# Fitting a minibinder to ubiquitin-related modifier 1

This site on ubiquitin-related modifier 1 from Verticillium posed a problem of mixed chemistry. Its strands offered leucine and valine side chains, while acidic and other polar groups lay close by. A binder had to cover the greasy patch without cutting those groups off from water and leaving them unpartnered.

Target sequence: MEETSLTVEFSGGLEMLFEDQRKHAVSIPSRSEDGQPATIAHLIDHLCKNVMKDSRKELFVLDDHIRPGILVLINDADWELEGEEAYELKAGDNILFVSTLHGG

Starting minibinder, 92 residues: GAREAARLTRRLIRELDEAAARGDDRRIEELVRRVMALYEYAKRNYGVTYLEAFLPVLAAFVERGEGYQDAARVARAHLVRLLIFFEEEARQ

Modelled complex:
């Protein structure tokens, strides 16, 4: 039972999928079923299965990938600089998901 | 040119950090609009297209007039990507 603890934040309207709660303390197994280190891809799956309380998964993921137009910041850096879905999670990481879902 | 754009980008990062630290929402909004304009300059003059996702997000914060601490975090990330671009361009 090795877990990695991190902070996940949602903004730009995404928080409505997660109980209107901006910050979430998240613990995720440090390794996948394959024994590989847990990554952002595993975090996204975990969020959809265990944290999301809204049935509209399609506002967050499309075809098992984060929906286009959602920005991901890893410790305030654009995730494209850190390896995107393949970034290996570290204890204490801050992951911010930001969208344009502000109620219209 | 690219050297001048890199210098402006560094200044904007510094000013944005200062405004966010003080909770100066009006200043943050001004700086976000300048970040959006700087990206448009990069698109027009250098053909940059791979940072498009930042624009609608920043525009949404400005249109709604709220969430400026998050807007500052997004704008800063955008400025870092632009700085990398302009510094590389200045070496060529």

All structures and binding outcomes here were computed, and none was measured in an assay. The starting design met the target with helices 3 and 4. Each mutant added two edits to the best design so far and was compared with it.

## 1. E66R and D70E

The first mutant, E66R with D70E, had far lower predicted affinity. Binder D70 had hydrogen-bonded to target S11 and formed a salt bridge with target R22, while the binder's loop residue E66 had no stable contact. The mutant could not be placed reliably. Glutamate keeps the charge, but its extra carbon may have spoiled the geometry.

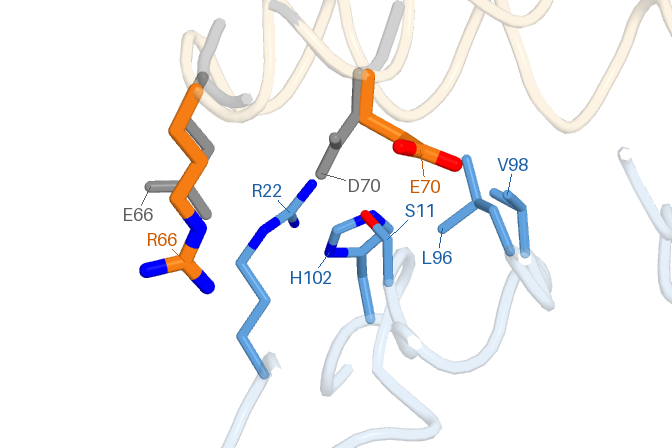
D70E and E66R overlaid on the earlier pose, with old side chains gray, new ones orange, and target residues, including S11 and R22, blue. Throughout, dashed lines are the polar contacts of just the one model drawn; the text goes by what most predictions agree on, which may be fewer bonds.

## 2. R73F and R81M

Combining R73F and R81M gave a much poorer predicted binder. Binder R73 had formed salt bridges with target E9 and D76, and binder R81 with target D78 and E80. No dependable complex emerged, plausibly because two nonpolar replacements left those acids without countercharges.

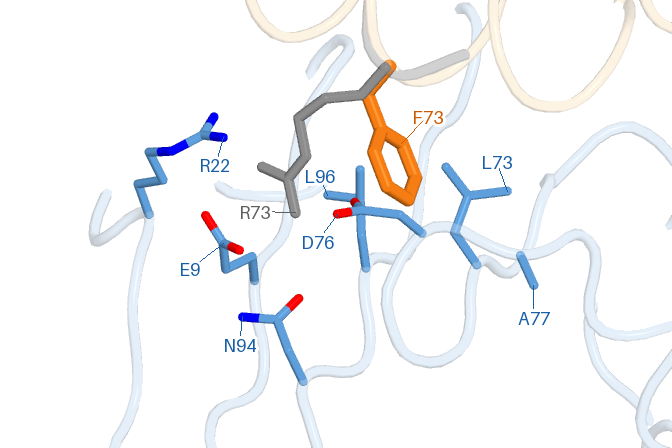
R73F superimposed on the earlier pose, near target E9, D76 and N94.

## 3. R73K and A77S

With R73K and A77S, predicted affinity was far lower, and the binding arrangement became uncertain. Lysine is positive but lacks the branched head with which binder R73 had reached target E9, D76 and N94 together. Serine also added polarity where binder A77 had rested against target L73. Either edit could have been responsible.

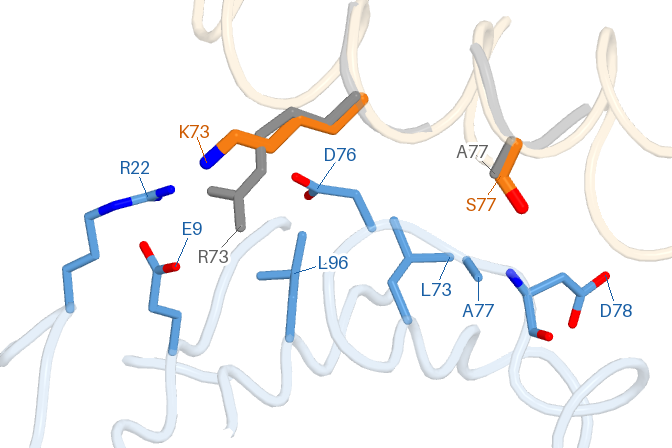
R73K and A77S laid over the earlier pose, beside target E9, L73 and D76.

## 4. A53I and R81T

The mutant carrying A53I and R81T was a far poorer predicted binder. Binder A53 had only grazed target L71, whereas binder R81 had engaged target D78, E80 and L81. The new contacts could not be established, but short, neutral threonine was unlikely to replace those of arginine.

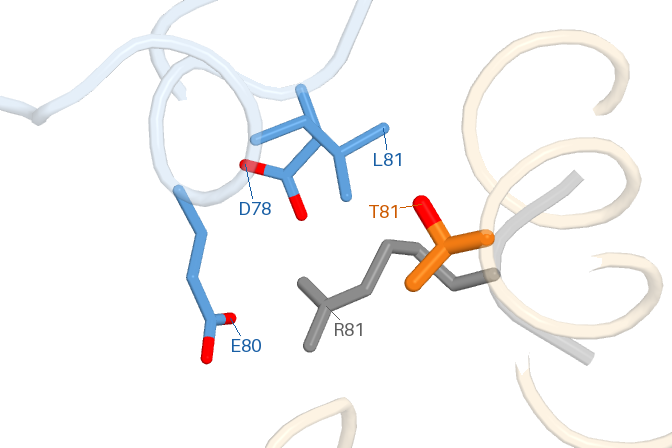
R81T beside target D78, E80 and L81.

## 5. P56T and F61Q

P56T and F61Q lowered predicted affinity sharply. Binder P56 had hardly reached target T100, while binder F61 had covered target V98. With no reliable structure for the mutant, one possible explanation is that polar glutamine made a poor cover for a hydrophobic strand residue.

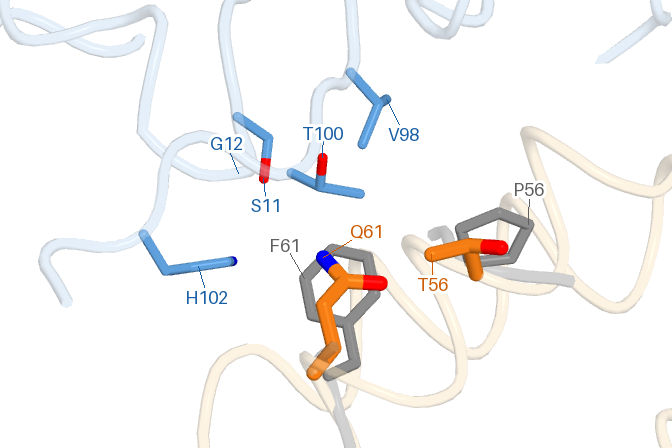
F61Q and P56T mapped onto the earlier pose, near target V98 and T100.

## 6. V57I and R73N

Predicted affinity was much lower after V57I and R73N, and no trustworthy placement was found. Binder V57 had nestled among target L71, V98 and T100, where added bulk may have fitted badly. At binder position 73, asparagine could offer hydrogen bonds but neither arginine's reach nor its charge.

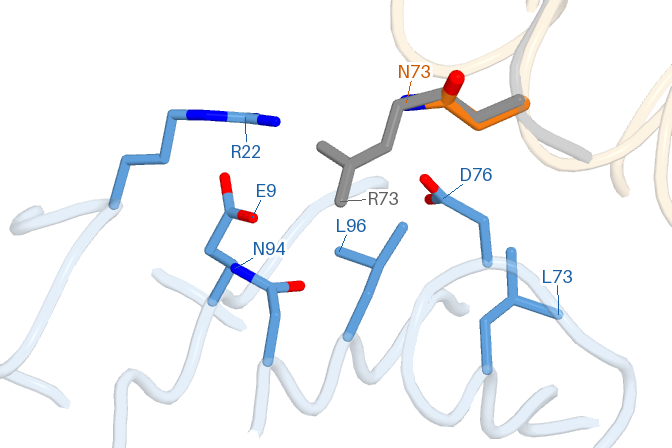
R73N overlaid on the earlier pose, facing target E9, D76 and N94.

## 7. P56H and R73Y

Pairing P56H with R73Y produced a far poorer predicted binder, whose position on the target was unresolved. Binder P56 had made little contact, so losing the salt bridges to target E9 and D76 seemed the likelier cause. Tyrosine is long but normally uncharged.

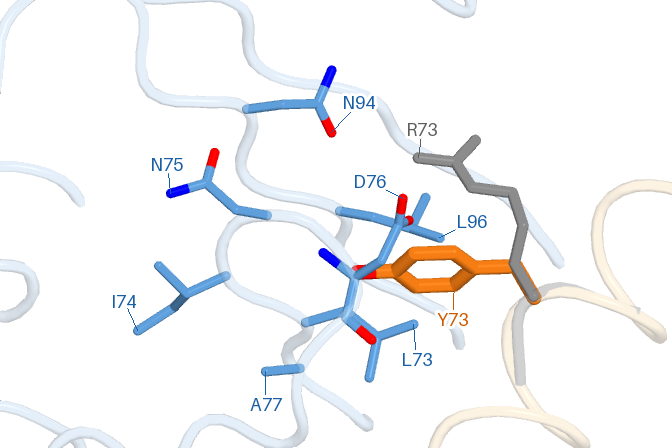
R73Y superimposed on the earlier pose, near target L73, D76 and N94.

## 8. R64S and R81N

R64S together with R81N left predicted affinity far lower. Serine merely brushed target H102, against which binder R64 had lain. Asparagine hydrogen-bonded to target D78 but gave up both salt bridges and the contact with target L81. Binder V57 and D70 also lost some packing, suggesting that the disturbance spread beyond the edited positions.

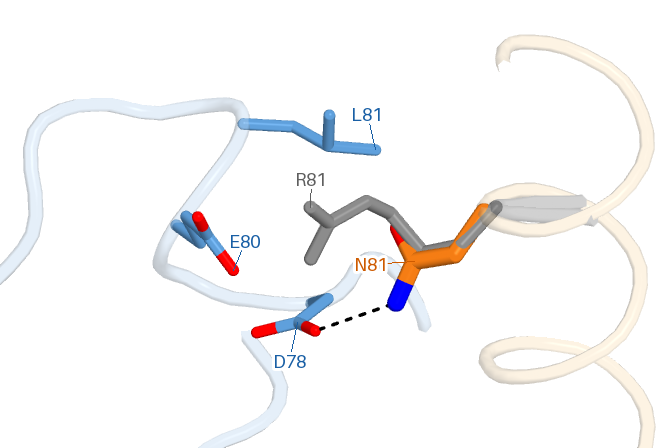
R81N alongside target D78, E80 and L81.

## 9. R34E and A53T

R34E and A53T gave higher predicted affinity. Where alanine had only skimmed target L71, threonine settled against both target G69 and L71, perhaps filling a small gap. Binder position 34, on helix 2, made no steady target contact before or after, although an indirect effect of reversing its charge remained possible. Both edits were carried forward in the new best design so far.

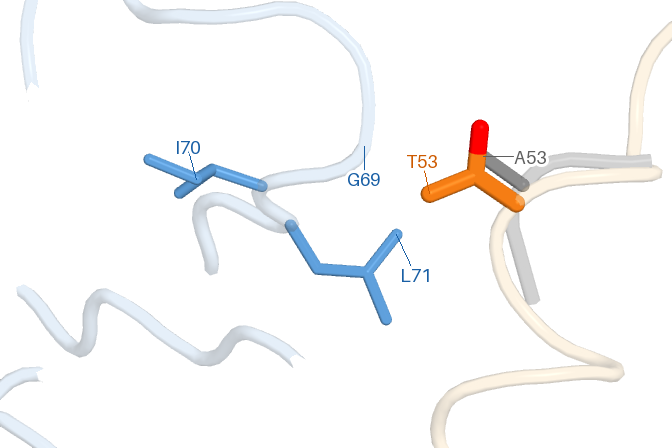
A53T next to target G69, I70 and L71.

## 10. V74I and R81H

Adding V74I and R81H made a much poorer predicted binder. Isoleucine kept valine's contact with target V98. Histidine hydrogen-bonded to target D78 and touched target E80 and L81, yet formed no salt bridge. Because histidine is mostly neutral, this suggested that contact alone could not replace charge pairing.

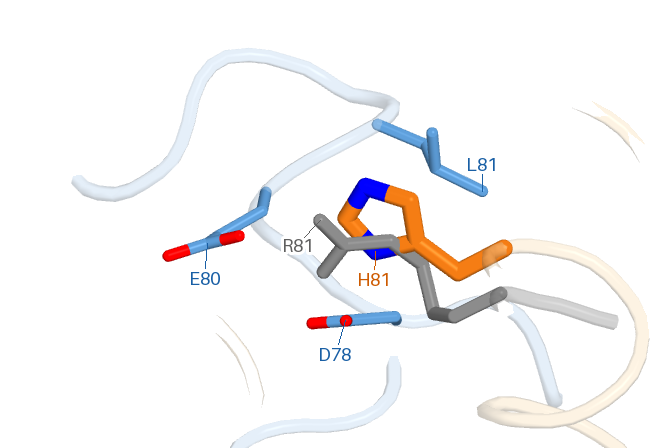
R81H near target D78, E80 and L81.

## 11. F54M and F61D

The F54M and F61D mutant had far lower predicted affinity and no well-defined complex. Binder F54 had lain against target L71 and D78, and binder F61 against target V98. Methionine lacks a broad ring face, and aspartate probably placed a charge where burial would be costly.

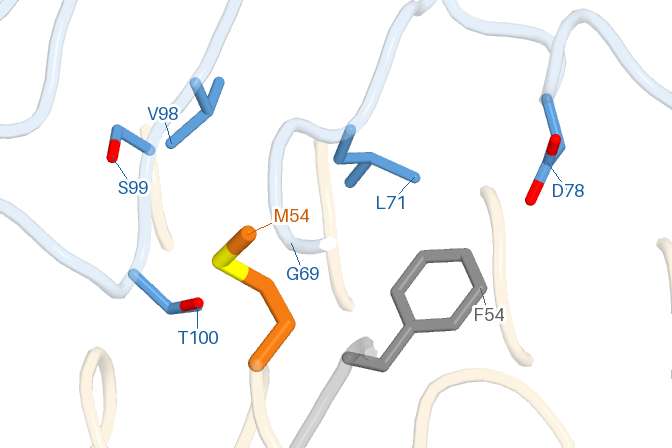
F54M with target G69, L71 and D78.

## 12. T53F and V74Q

T53F plus V74Q yielded a far poorer predicted binder that could not be positioned with confidence. Phenylalanine may have been too large for threonine's place beside target G69 and L71. Glutamine, meanwhile, introduced a polar amide where binder V74 had made a hydrophobic contact with target V98.

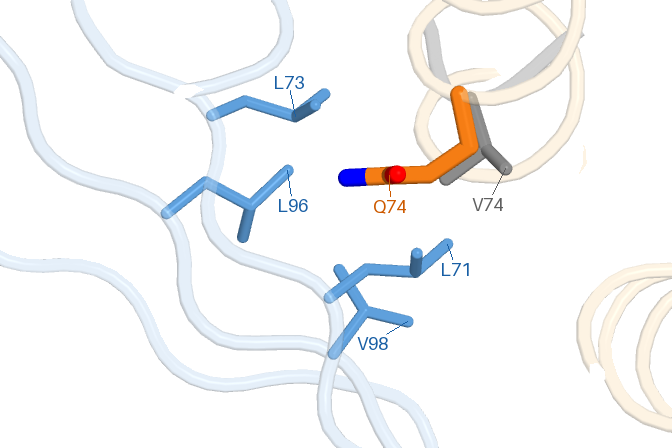
V74Q laid over the earlier pose, among target L71, L73, L96 and V98.

## 13. V57M and R73I

After V57M and R73I, predicted affinity was far lower, and the new contacts were uncertain. Methionine may have crowded valine's seat among target L71, V98 and T100. Isoleucine, like the earlier replacements of binder R73, lacked the guanidinium group that had linked target E9, D76 and N94.

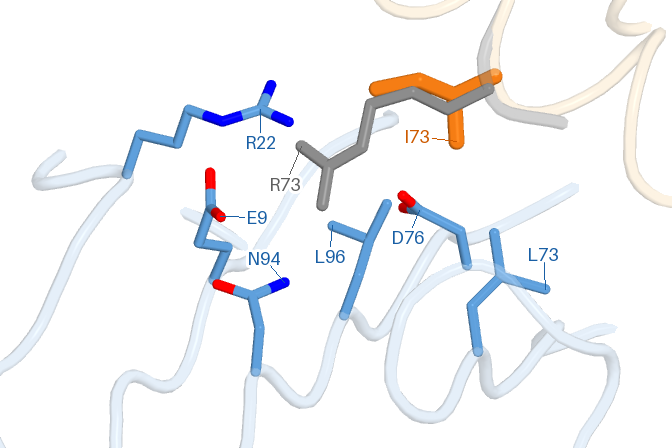
R73I near target E9, D76 and N94.

## 14. R81F and I84L

R81F and I84L made a poorer predicted binder. Phenylalanine retained contact with target L81 but lost the salt bridges, and leucine lost isoleucine's hold on that same residue. Binder L51 gained contacts with target D78 and E80, including a backbone hydrogen bond, while binder F54, V57 and V74 each lost packing. The gains apparently did not cover the losses.

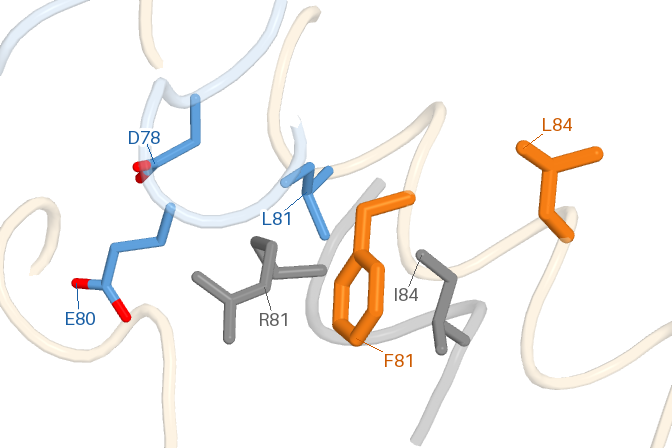
R81F and I84L beside target D78, E80 and L81.

## 15. F54V and D70F

Predicted affinity was lower with F54V and D70F. Valine still met target L71 but not target D78, which gained a hydrogen bond from binder H78. The new phenylalanine lay against target S11, R22 and L96, giving up aspartate's hydrogen bond and salt bridge. Binder T53 and I84 lost contacts too, so the cost may have been spread across the interface.

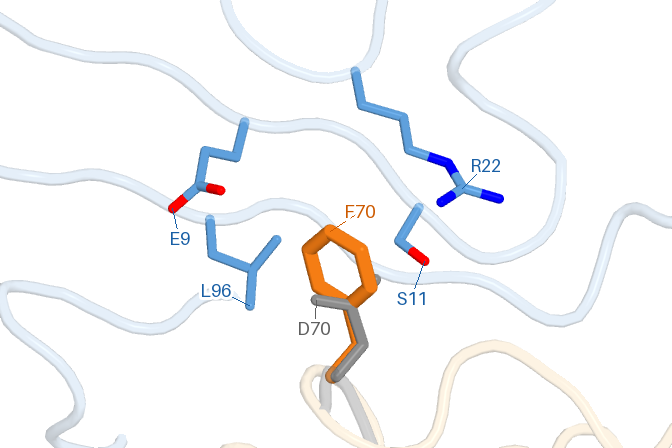
D70F among target S11, R22 and L96.

## 16. A77S and R81F

The combination of A77S and R81F was a much poorer predicted binder. Serine stayed against target L73, while phenylalanine again touched target L81 without pairing with the acids. Mutant 14 shared R81F and suffered less, suggesting that A77S was a less favorable companion than I84L, perhaps because it set a hydroxyl beside a leucine.

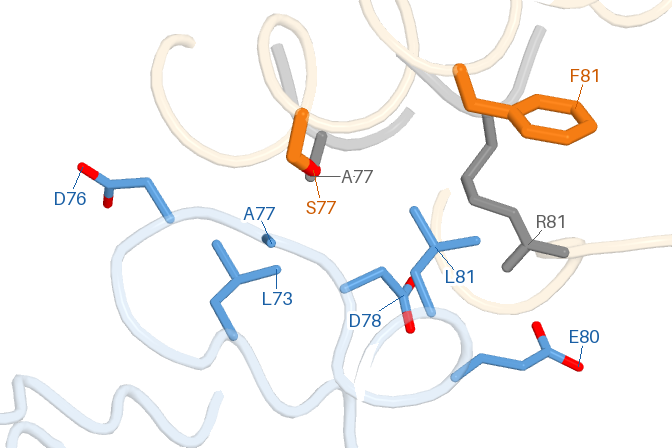
R81F and A77S with target L73, D78, E80 and L81.

## 17. P56L and I84M

P56L and I84M produced a better predicted binder. Leucine, like proline, scarcely reached target T100, and methionine kept the contact with target L81, so the contacts did not explain the gain. Leucine may have suited helix 3 better, or flexible methionine may have fitted more closely. Both edits joined the best design so far.

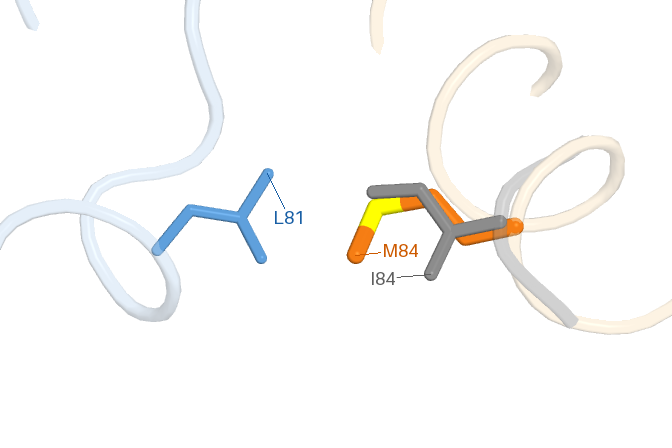
I84M beside target L81.

## 18. T53F and F54L

Introducing T53F and F54L made predicted affinity far lower. Phenylalanine kept threonine's contacts with target G69 and L71, but leucine lost those that binder F54 had made with target L71 and D78. Binder R64 also parted from target H102. A ring at binder position 53 apparently could not substitute for one at 54.

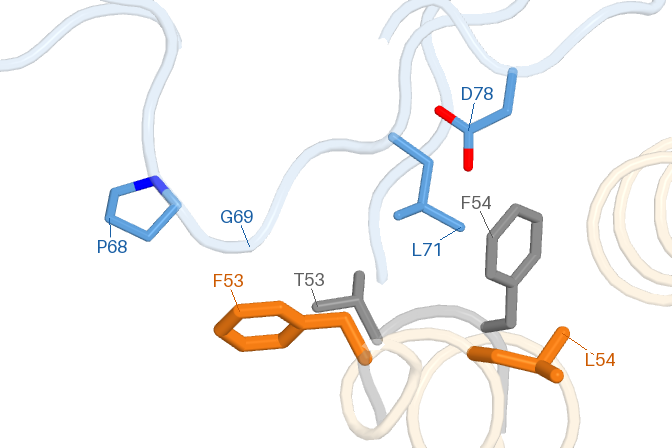
T53F and F54L near target G69, L71 and D78.

## The resulting design

Mutant 17 was the best overall, carrying R34E, A53T, P56L and I84M. Its predicted affinity was far higher than that of the starting design, and its interface was modelled with confidence.

Final sequence: GAREAARLTRRLIRELDEAAARGDDRRIEELVREVMALYEYAKRNYGVTYLETFLLVLAAFVERGEGYQDAARVARAHLVRLLMFFEEEARQ

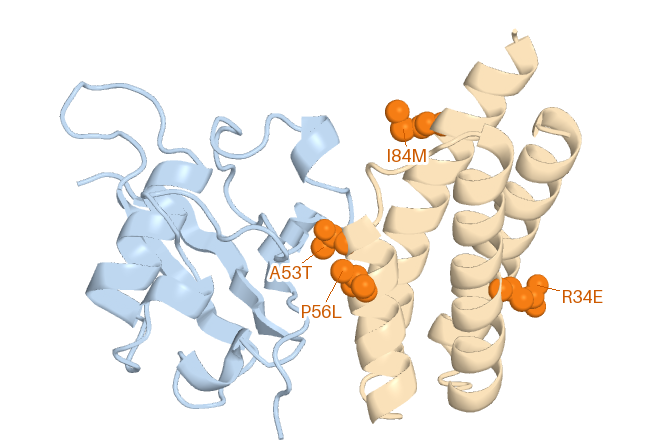
The final complex, with the target pale blue, the binder pale orange and side chains that differ from the start as orange spheres.

## What this target wants from a binder

Because edits came in pairs, preferences at single positions are inferences. Over the target's strands, the predictions favored hydrophobic cover: aromatic binder F54 and F61 on target L71 and V98, respectively, and compact binder V57, V74 and A77 across target L71, V98 and L73. At the margins, they favored a modest threonine at binder position 53 and accommodated methionine at 84, against target L81.

Around this patch, the predictions favored matched polar groups. Binder R73 paired with target E9 and D76, binder R81 with target D78 and E80, binder D70 with target S11 and R22, and binder R64 with target H102.

The predictions argued against polar side chains at binder positions 61, 74 and 77, extra bulk at 53 or 57, and removing the ring at 54. Most consistently, they favored keeping arginine at binder positions 73 and 81, since every mutant that replaced either had lower predicted affinity.